An arginine on a strand of the target, with a glutamate close to it on either side in sequence, gave this binding site its character: a binder had to satisfy a strong positive charge and two negative ones within a short stretch. The target was a YhcH/YjgK/YiaL family protein from Clostridia, and the binder was a nanobody, a single antibody domain that binds through three loops. The structures were computed, and so was every outcome: each is a predicted change in binding, and none was measured.

Target sequence: MIYDLLANIGNYRGMNRNLDKAIDYLMTVDINTLPLGKTEIDGDRVFLQVMEARTHELTDESYEVHRDYMDIQIDIDGCEVIETALNGVTPIGEYRPDFQKAAACAGAGGRCVMGPGRFILCMAGEAHGPGGCLEKPEDIKKCVVKVAVADERP

Starting nanobody sequence: QVQLQESGGGLVQAGGSLRLSCTASGRTDSINTMGWFRQAPGKDREFVAAITRSGITKDNAGSVKGRFTISRDNAKNTVYLQMNSLKPEDTAVYYCAATHIWRGRDDYLYDYWGQGTQVTVSS

In silico complex, binder last:
């Protein structure tokens, strides 16, 4: 779990080849110019989704976990809270690739205030609860970069 | 925290039309996307259409292309599905669904569900 300024994202190269592709793309392309929907960076290994959302009150059941992909989440317009859970994560319902709804106990992690110029990197297996309102529900526009965990290097 | 109530289902002859409605109640100010799924007997639940708060529409072009139109009245917290040129294979229970964040077309990505309304298309 990495929460930082988008301007610093280049500091996190070297962990995974697919992540490096995502970082390099984000350092060179202005995501504010991208259309709503999917943009492929490297096929199914690295792609992004520009989406609309409405912020909402997060609950203990507002978490999600991914197994096959990492997330880089960036707000384009507006602000949200993304909660993190380090432990005490309990799955809700069935896993469906690449999504597991989950619950987490009180005090399981942190509260990250997001907005333009910030990112959060959630590794596969790291529980996070996106879309939280600061005070009341608001419309936001965001970019989620999906980065395949499986590295092609032998 | 959000309740969804469908209406407008029923029996109709092939080639006919129906209009489904779904009204949200509760904490509806946090909903971005409302839409429709359907489930025929013995089959998995299938995405039909969705519409965002800003009016952007998504549909299942293969199965319903050009025949179904989704619309939304944000002031009434209501989504509509206009179904034209109905076929017997459109027979299913139609479910209203809603979510805070649009992530895709799969049913497990939706936060809230109605109880469903039956649509039966006779030959």
């Amino acid at each position: 779990m990495i929460y930082d300024l988008l301007a610093n994202i280049g500091n996190y190269r070297g962990m995974n080849r697919n992540l490096d592709k995502a970082i390099d793309y984000l350092m060179t392309v202005d995501i504010n110019t991208l259309p709503l929907g999917k943009t492929e960076i490297d096929g199914d290994r690295v792609f992004l989704q520009v989406m609309e959302a409405r912020t909402h009150e997060l609950t203990d059941e507002s978490y999600e976990v991914h197994r096959d992909y990492m997330d880089i989440q960036i707000d384009i317009d507006g602000c949200e809270v993304i909660e993190t859970a380090l432990n005490g994560v309990t799955p809700i319902g069935e896993y469906r690739p690449d999504f597991q709804k989950a619950a987490a106990c009180a005090g399981a992690g942190g509260r990250c205030v997001m907005g333009p110029g910030r990112f959060i990197l959630c590794m596969a297996g790291e529980a996070h609860g996106p879309g939280g309102c600061l005070e009341k529900p608001e419309d936001i526009k965001k970019c989620v970069v999906k980065v395949a965990v499986a590295d092609e290097r032998p | 925290q959000v309740q969804l109530q469908e209406s407008g289902g029923g029996l109709v002859q092939a080639g006919g039309s129906l209009r489904l409605s779904c009204t949200a109640s509760g904490r509806t100010d946090s909903i971005n996307t409302m839409g429709w799924f359907r489930q025929a007997p013995g089959k998995d639940r299938e995405f039909v259409a969705a519409i965002t708060r800003s009016g952007i529409t998504k549909d299942n072009a293969g199965s319903v292309k050009g025949r179904f139109t989704i619309s939304r009245d944000n002031a009434k917290n209501t989504v509509y599905l206009q179904m034209n040129s109905l076929k017997p294979e459109d027979t299913a229970v139609y479910y209203c669904a809603a979510t805070h964040i649009w992530r895709g077309r799969d049913d497990y990505l939706y936060d809230y569900w109605g109880q469903g309304t039956q649509v039966t298309v006779s030959s």

Residues are numbered sequentially along each chain, so the nanobody numbers follow no antibody scheme. The distinctive arginine is Arg54 of the target, lying between Glu52 and Glu57. In the starting model the binder's first loop met it through the backbone of Asp29, while Arg27 paired with Glu57. In the second loop, Thr52 and Ser54 hydrogen-bonded to Glu52, and Arg53 formed a salt bridge with target Asp139. The long third loop covered Ala53, His56 and Pro130 with Ile101, and reached Arg96 and Phe99 with Asp107, Tyr108 and Leu109. Each trial below altered the best design so far, called the parent.

The first trial was a single substitution in the third loop, histidine 100 to proline. His100 lay against target His56 and shared a backbone-to-backbone hydrogen bond with Arg54. It would seem that this substitution left predicted affinity for the target lower, so the starting design remained the parent. Pro100 kept both contacts in the model, but the hydrogen bonds from Thr52 to Glu52 and from Tyr108 to the backbone of Pro97 disappeared. Proline's rigidity may have disturbed the loop, though the contacts at position 100 do not show it.

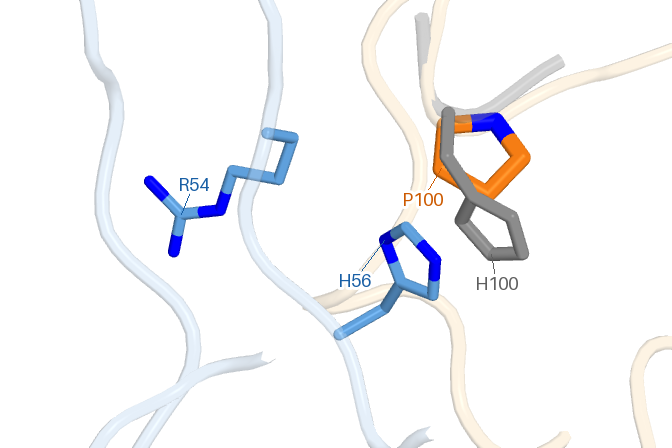
Close-up of histidine 100 to proline near target Arg54 and His56, with the old side chain in gray, the new one in orange and the target's residues in blue. The close-ups each come from a single predicted structure, whose polar contacts are dashed; the text follows the consensus of the predictions, so the two can differ.

The second trial combined four substitutions: threonine 52 to glycine, histidine 100 to lysine, arginine 103 to lysine and leucine 109 to tyrosine. Thr52 hydrogen-bonded to Glu52, His100 made the contacts already described, Arg103 paired with Glu64 and lay on Phe99, and Leu109 also packed against Phe99. The binder with all four was predicted to be a weaker hit than the parent, which was retained. The three new third-loop residues kept the contacts of the old ones. Gly52, having no side chain, lost the bond to Glu52, which may have contributed, but the four changes were not separated.

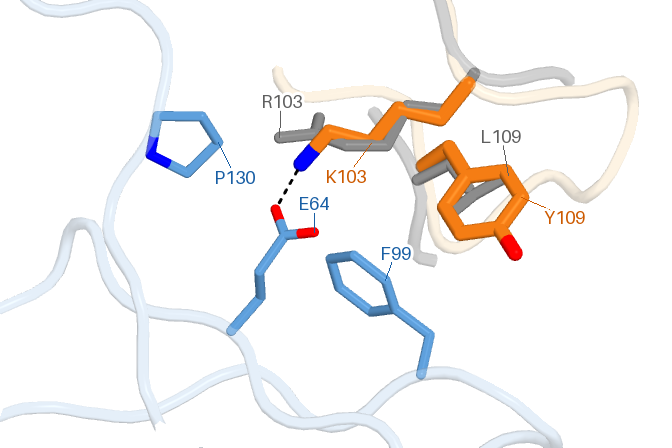
Close-up of arginine 103 to lysine and leucine 109 to tyrosine near target Glu64, Phe99 and Pro130.

The third trial was arginine 27 to histidine, in the first loop, where Arg27 formed a salt bridge with Glu57. The predicted effect on affinity was that none was expected, and the parent stayed in place. His27 made no lasting contact with the target, so the salt bridge was gone. Asp29, nearby in the same loop, gained one with target Arg54, and this may have offset the loss.

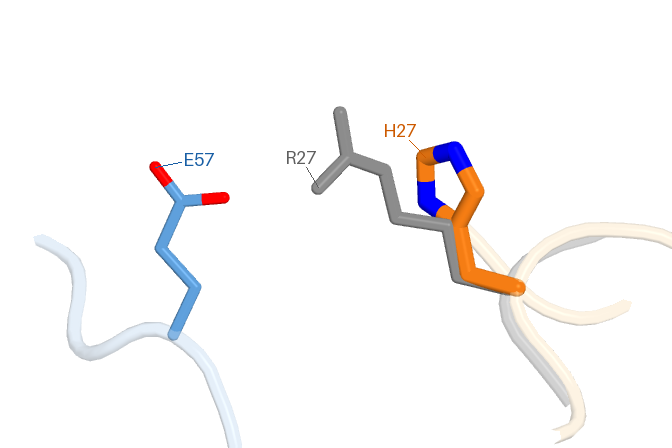
Close-up of arginine 27 to histidine near target Glu57.

The fourth trial was isoleucine 101 to lysine. Ile101, in the third loop, packed against Ala53, His56 and Pro130, a largely nonpolar patch. This variant was predicted to bind the target worse, and it was not carried forward. Lys101 lay against Met51 and Ala53 but left His56 and Pro130, and its charge came close to that of target Lys142. Repulsion between the two positive groups is a likely reason.

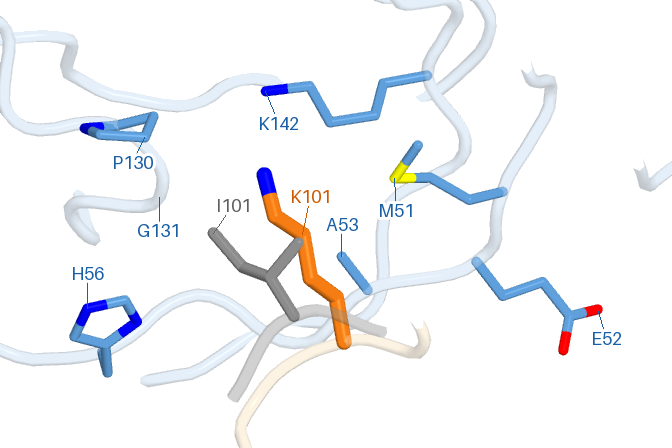
Close-up of isoleucine 101 to lysine near target Met51, Glu52, Ala53, His56, Pro130, Gly131 and Lys142.

The fifth trial was tyrosine 108 to leucine. Tyr108, near the end of the third loop, packed on Arg96 and Phe99, and its side chain hydrogen-bonded to the backbone of Pro97. With this substitution, predicted binding held steady, and the parent was unchanged. Leu108 gave up Phe99 and the hydrogen bond but rested on Glu94 and Arg96, while neighboring Asp106 gained a salt bridge with Arg96. That added charge pairing may have compensated for the smaller, nonpolar side chain.

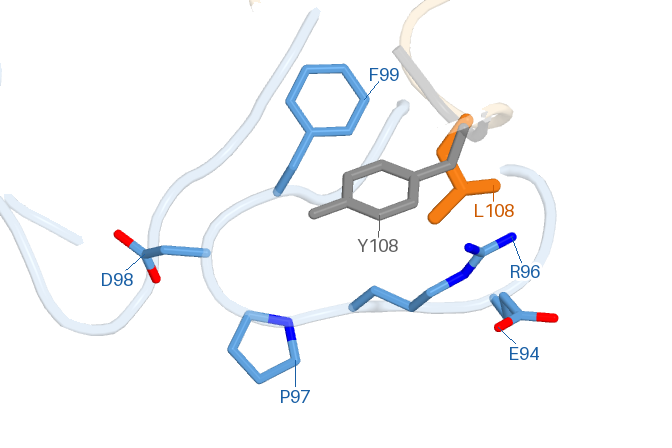
Close-up of tyrosine 108 to leucine near target Glu94, Arg96, Pro97, Asp98 and Phe99.

The sixth trial joined two first-loop substitutions, arginine 27 to lysine and asparagine 32 to histidine. Arg27 paired with Glu57, and Asn32 packed on Ala53 and Arg54. Carrying both, the binder was improved in predicted binding in relation to the parent, and it became the new parent. Lys27 preserved the salt bridge, His32 settled on Glu52 and Ala53, and Asp29 gained a salt bridge with Arg54. Thr52 and Ser54 both lost their hydrogen bonds to Glu52, so those bonds were evidently not essential to the prediction. The new charge pair at Arg54 is a plausible source of the gain, but neither substitution was tested alone.

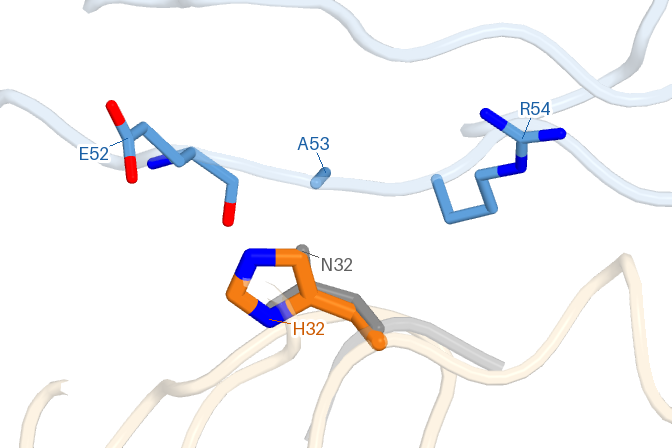
Close-up of asparagine 32 to histidine near target Glu52, Ala53 and Arg54.

The seventh trial made four substitutions: isoleucine 56 to threonine, aspartate 107 to serine, tyrosine 108 to isoleucine and leucine 109 to isoleucine. In the new parent, Asp107 formed a salt bridge with Arg96 and Tyr108 packed on Arg96 and Phe99. Ile56 made only marginal contact with Glu52, and Leu109 had no lasting contact. It would seem that the four together left predicted affinity lower, and the parent was kept. None of the new residues held a lasting contact. Trp102 gained contacts with Glu52, but the salt bridge from Arg103 to Glu64 was lost. Losing the negative charge opposite Arg96 probably hurt, although the trial cannot isolate it.

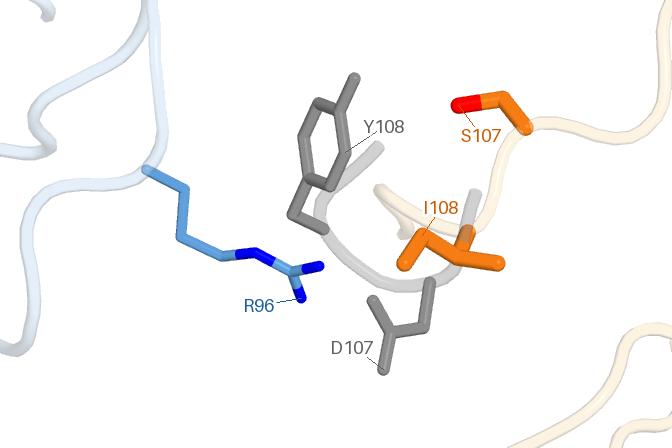
Close-up of aspartate 107 to serine and tyrosine 108 to isoleucine near target Arg96, with the old binder laid onto the new pose.

The eighth trial changed arginine 53 to asparagine, isoleucine 101 to leucine, aspartate 107 to asparagine and tyrosine 108 to phenylalanine. Arg53 packed on Arg54 and formed a salt bridge with Asp139, Ile101 now lay on Met51 and Ala53, and Asp107 and Tyr108 engaged Arg96 as before. The binder with these four was predicted to be a far weaker hit than the parent, which stood. Leu101 and Phe108 reproduced the contacts of their predecessors. Asn53 kept only a hydrogen bond to Asp139, and Asn107 touched nothing lasting. The loss of two salt bridges is the likeliest explanation, with the shares of the individual changes unknown.

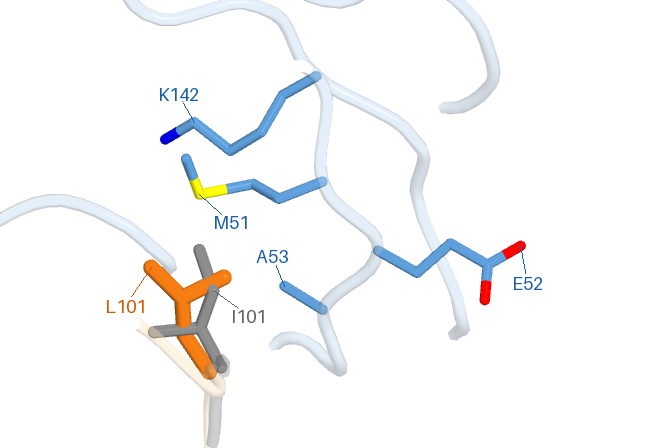
Close-up of isoleucine 101 to leucine near target Met51, Glu52, Ala53 and Lys142.

The ninth trial paired tyrosine 108 to tryptophan with leucine 109 to methionine. Tyr108 packed on Arg96 and Phe99, and Leu109 had no lasting contact. The predicted effect on affinity was detrimental, and the parent was kept. Trp108 covered the same two target residues, and Met109 remained without a lasting contact. The contacts therefore do not explain the result; the bulk of tryptophan may have fitted poorly.

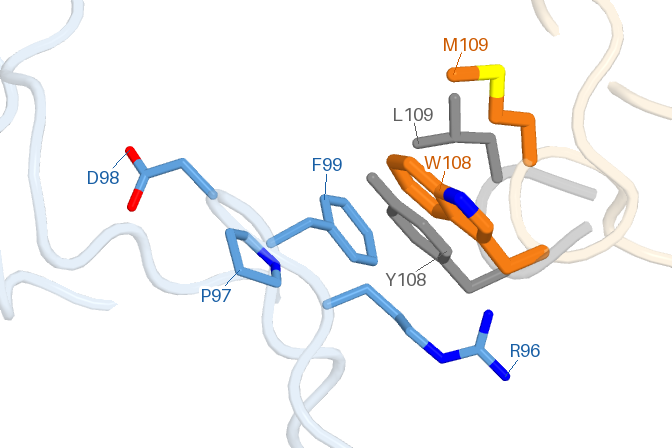
Close-up of tyrosine 108 to tryptophan and leucine 109 to methionine near target Arg96, Pro97, Asp98 and Phe99.

The tenth trial was isoleucine 101 to alanine, at the position that lay on Met51 and Ala53. This variant was predicted to bind the target better, and it became the parent. Ala101 kept only the contact with Ala53, so the model showed less contact, not more. The contacts do not account for the gain; a smaller side chain may simply have eased the fit.

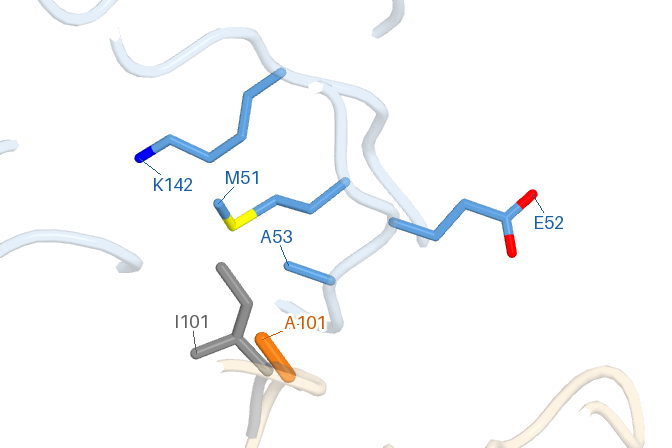
Close-up of isoleucine 101 to alanine near target Met51, Glu52, Ala53 and Lys142.

The eleventh trial was leucine 109 to glutamine, at a position with no lasting target contact in the parent. With this substitution, predicted binding weakened, and the parent was retained. Gln109 also made no lasting contact, while Trp102 gained a backbone-to-backbone hydrogen bond with Glu52. The contacts offer no explanation, though a polar side chain may suit the surroundings of Phe99 less well than leucine.

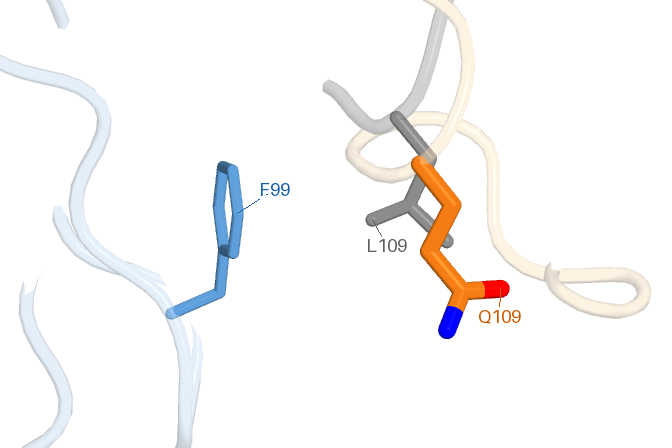
Close-up of leucine 109 to glutamine near target Phe99.

The twelfth trial changed aspartate 29 to proline, isoleucine 31 to leucine, alanine 101 to arginine and aspartate 107 to leucine. Asp29 held Arg54 through both its backbone and a salt bridge and packed on Pro137. Ile31 only grazed Arg54, Ala101 lay on Ala53, and Asp107 paired with Arg96. Carrying all four, the binder was far more impaired in predicted binding than the parent, which was kept. The model gave no trustworthy placement, so no new contacts can be described. Removing two acids that faced target arginines is a reasonable suspect, but the effects remain entangled.

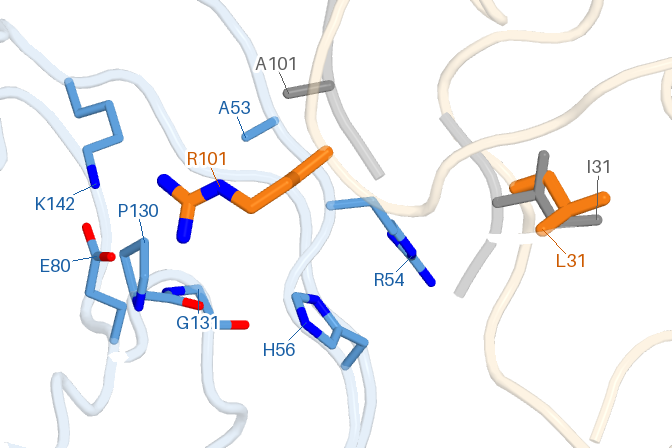
Close-up of alanine 101 to arginine and isoleucine 31 to leucine near target Ala53, Arg54, His56, Glu80, Pro130, Gly131 and Lys142, with the variant laid onto the earlier design's pose.

The thirteenth trial changed serine 30 to glutamate, the binder's serine 54 to arginine, alanine 101 to methionine and tyrosine 108 to serine. Ser30 packed on His56 and Pro137, Ser54 was only marginally near Glu52, Ala101 lay on Ala53, and Tyr108 covered Arg96 and Phe99. It would seem that this set left predicted affinity lower, and the parent did not change. The binder's Arg54 gained a salt bridge with Glu52, and Met101 added contact with Met51. Against that, Glu30 sat close to the like charge of Glu57, and Ser108 lost Phe99. Either could have outweighed the gains.

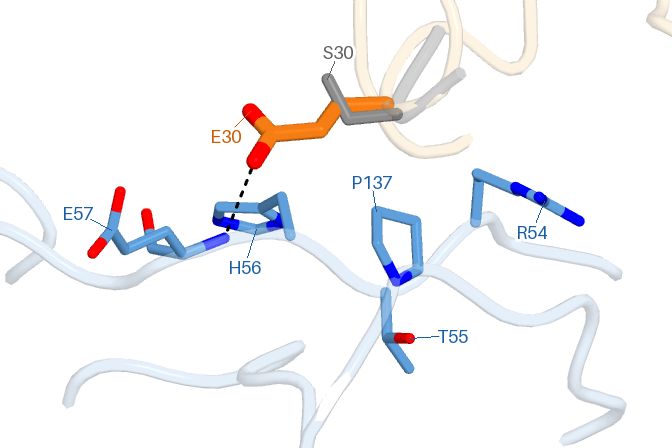
Close-up of serine 30 to glutamate near target Arg54, Thr55, His56, Glu57 and Pro137.

The fourteenth trial changed threonine 52 to serine, lysine 58 to threonine, threonine 99 to aspartate and alanine 101 to phenylalanine. Only Ala101, resting on Ala53, had a lasting contact beforehand. The binder with these four was predicted to be a stronger hit than the parent, and it replaced it. Phe101 spread over Ala53, His56, Pro130 and Gly131, while the other three new residues gained nothing lasting. Trp102 formed a backbone-to-backbone hydrogen bond with Glu52, and Asp111 a salt bridge with target Lys101. The broad aromatic contact of Phe101 is the most visible candidate for the gain, but it was not tested alone.

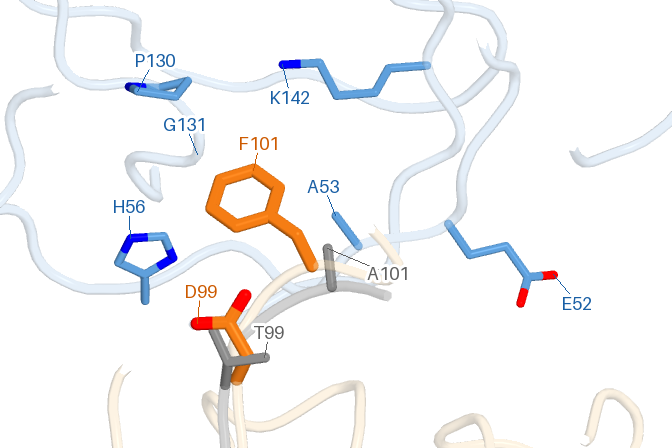
Close-up of alanine 101 to phenylalanine and threonine 99 to aspartate near target Glu52, Ala53, His56, Pro130, Gly131 and Lys142.

The fifteenth trial was arginine 103 to asparagine. Arg103 packed on Met51 and formed a salt bridge with Glu64. The predicted effect on affinity was that none was expected, and the parent was kept. Asn103 made no lasting contact, which suggests that the salt bridge with Glu64 contributed little to the prediction.

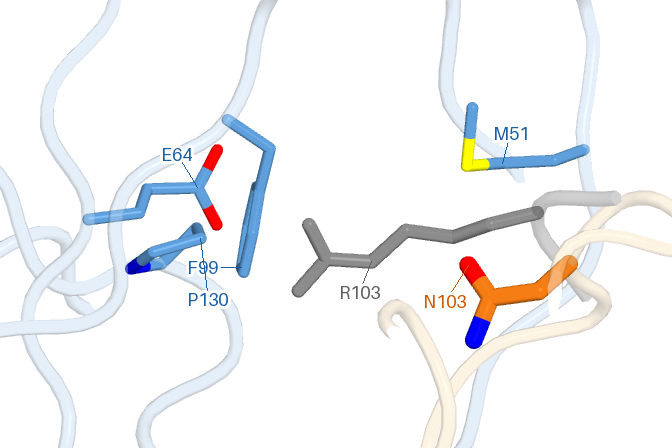
Close-up of arginine 103 to asparagine near target Met51, Glu64, Phe99 and Pro130.

The best design was therefore the one from the fourteenth trial, predicted to bind far better than the starting nanobody. It carried lysine 27, histidine 32, serine 52, threonine 58, aspartate 99 and phenylalanine 101.

Best design sequence: QVQLQESGGGLVQAGGSLRLSCTASGKTDSIHTMGWFRQAPGKDREFVAAISRSGITTDNAGSVKGRFTISRDNAKNTVYLQMNSLKPEDTAVYYCAADHFWRGRDDYLYDYWGQGTQVTVSS

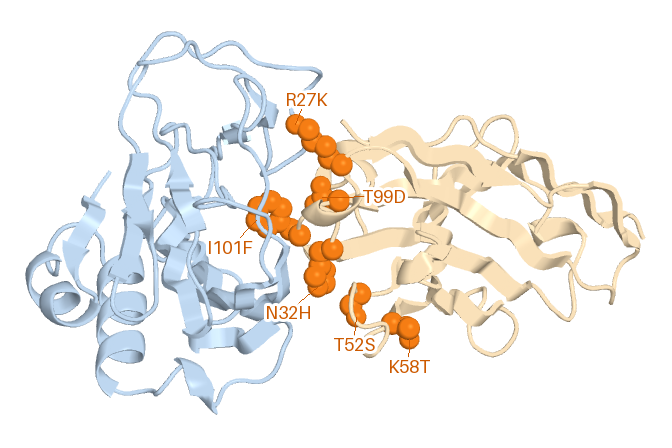
The whole final complex, with the target in pale blue, the binder in pale orange and the side chains that differ from the start as orange spheres.

For this target, the predictions favored a binder that answers charge with charge around a compact nonpolar patch. Acids suited the two arginines: Asp29 opposite Arg54 and Asp107 opposite Arg96. Every set that removed either acid was predicted to be worse, though always alongside other changes. Arg53 appeared useful against Asp139, with the same reservation. Lysine at 27 could pair with Glu57, but histidine cost nothing measurable in the predictions, so that bridge looked helpful at most, as did the one from position 103 to Glu64.

Position 101 faced Ala53, His56 and Pro130. Lysine alone was predicted to be worse there and alanine better, and phenylalanine appeared in the best set; leucine, methionine and arginine appeared only in sets that fared worse. An uncharged side chain, either small or broadly aromatic, was thus the favored choice, and positive charge was best avoided. Tyrosine or leucine served at 108, while tryptophan came in a weaker pair. Leucine was the safest choice at 109, where glutamine alone was predicted to weaken binding. At 100, histidine was favored over proline. Finally, keeping a contact did not guarantee a good prediction, and losing one did not always spoil it.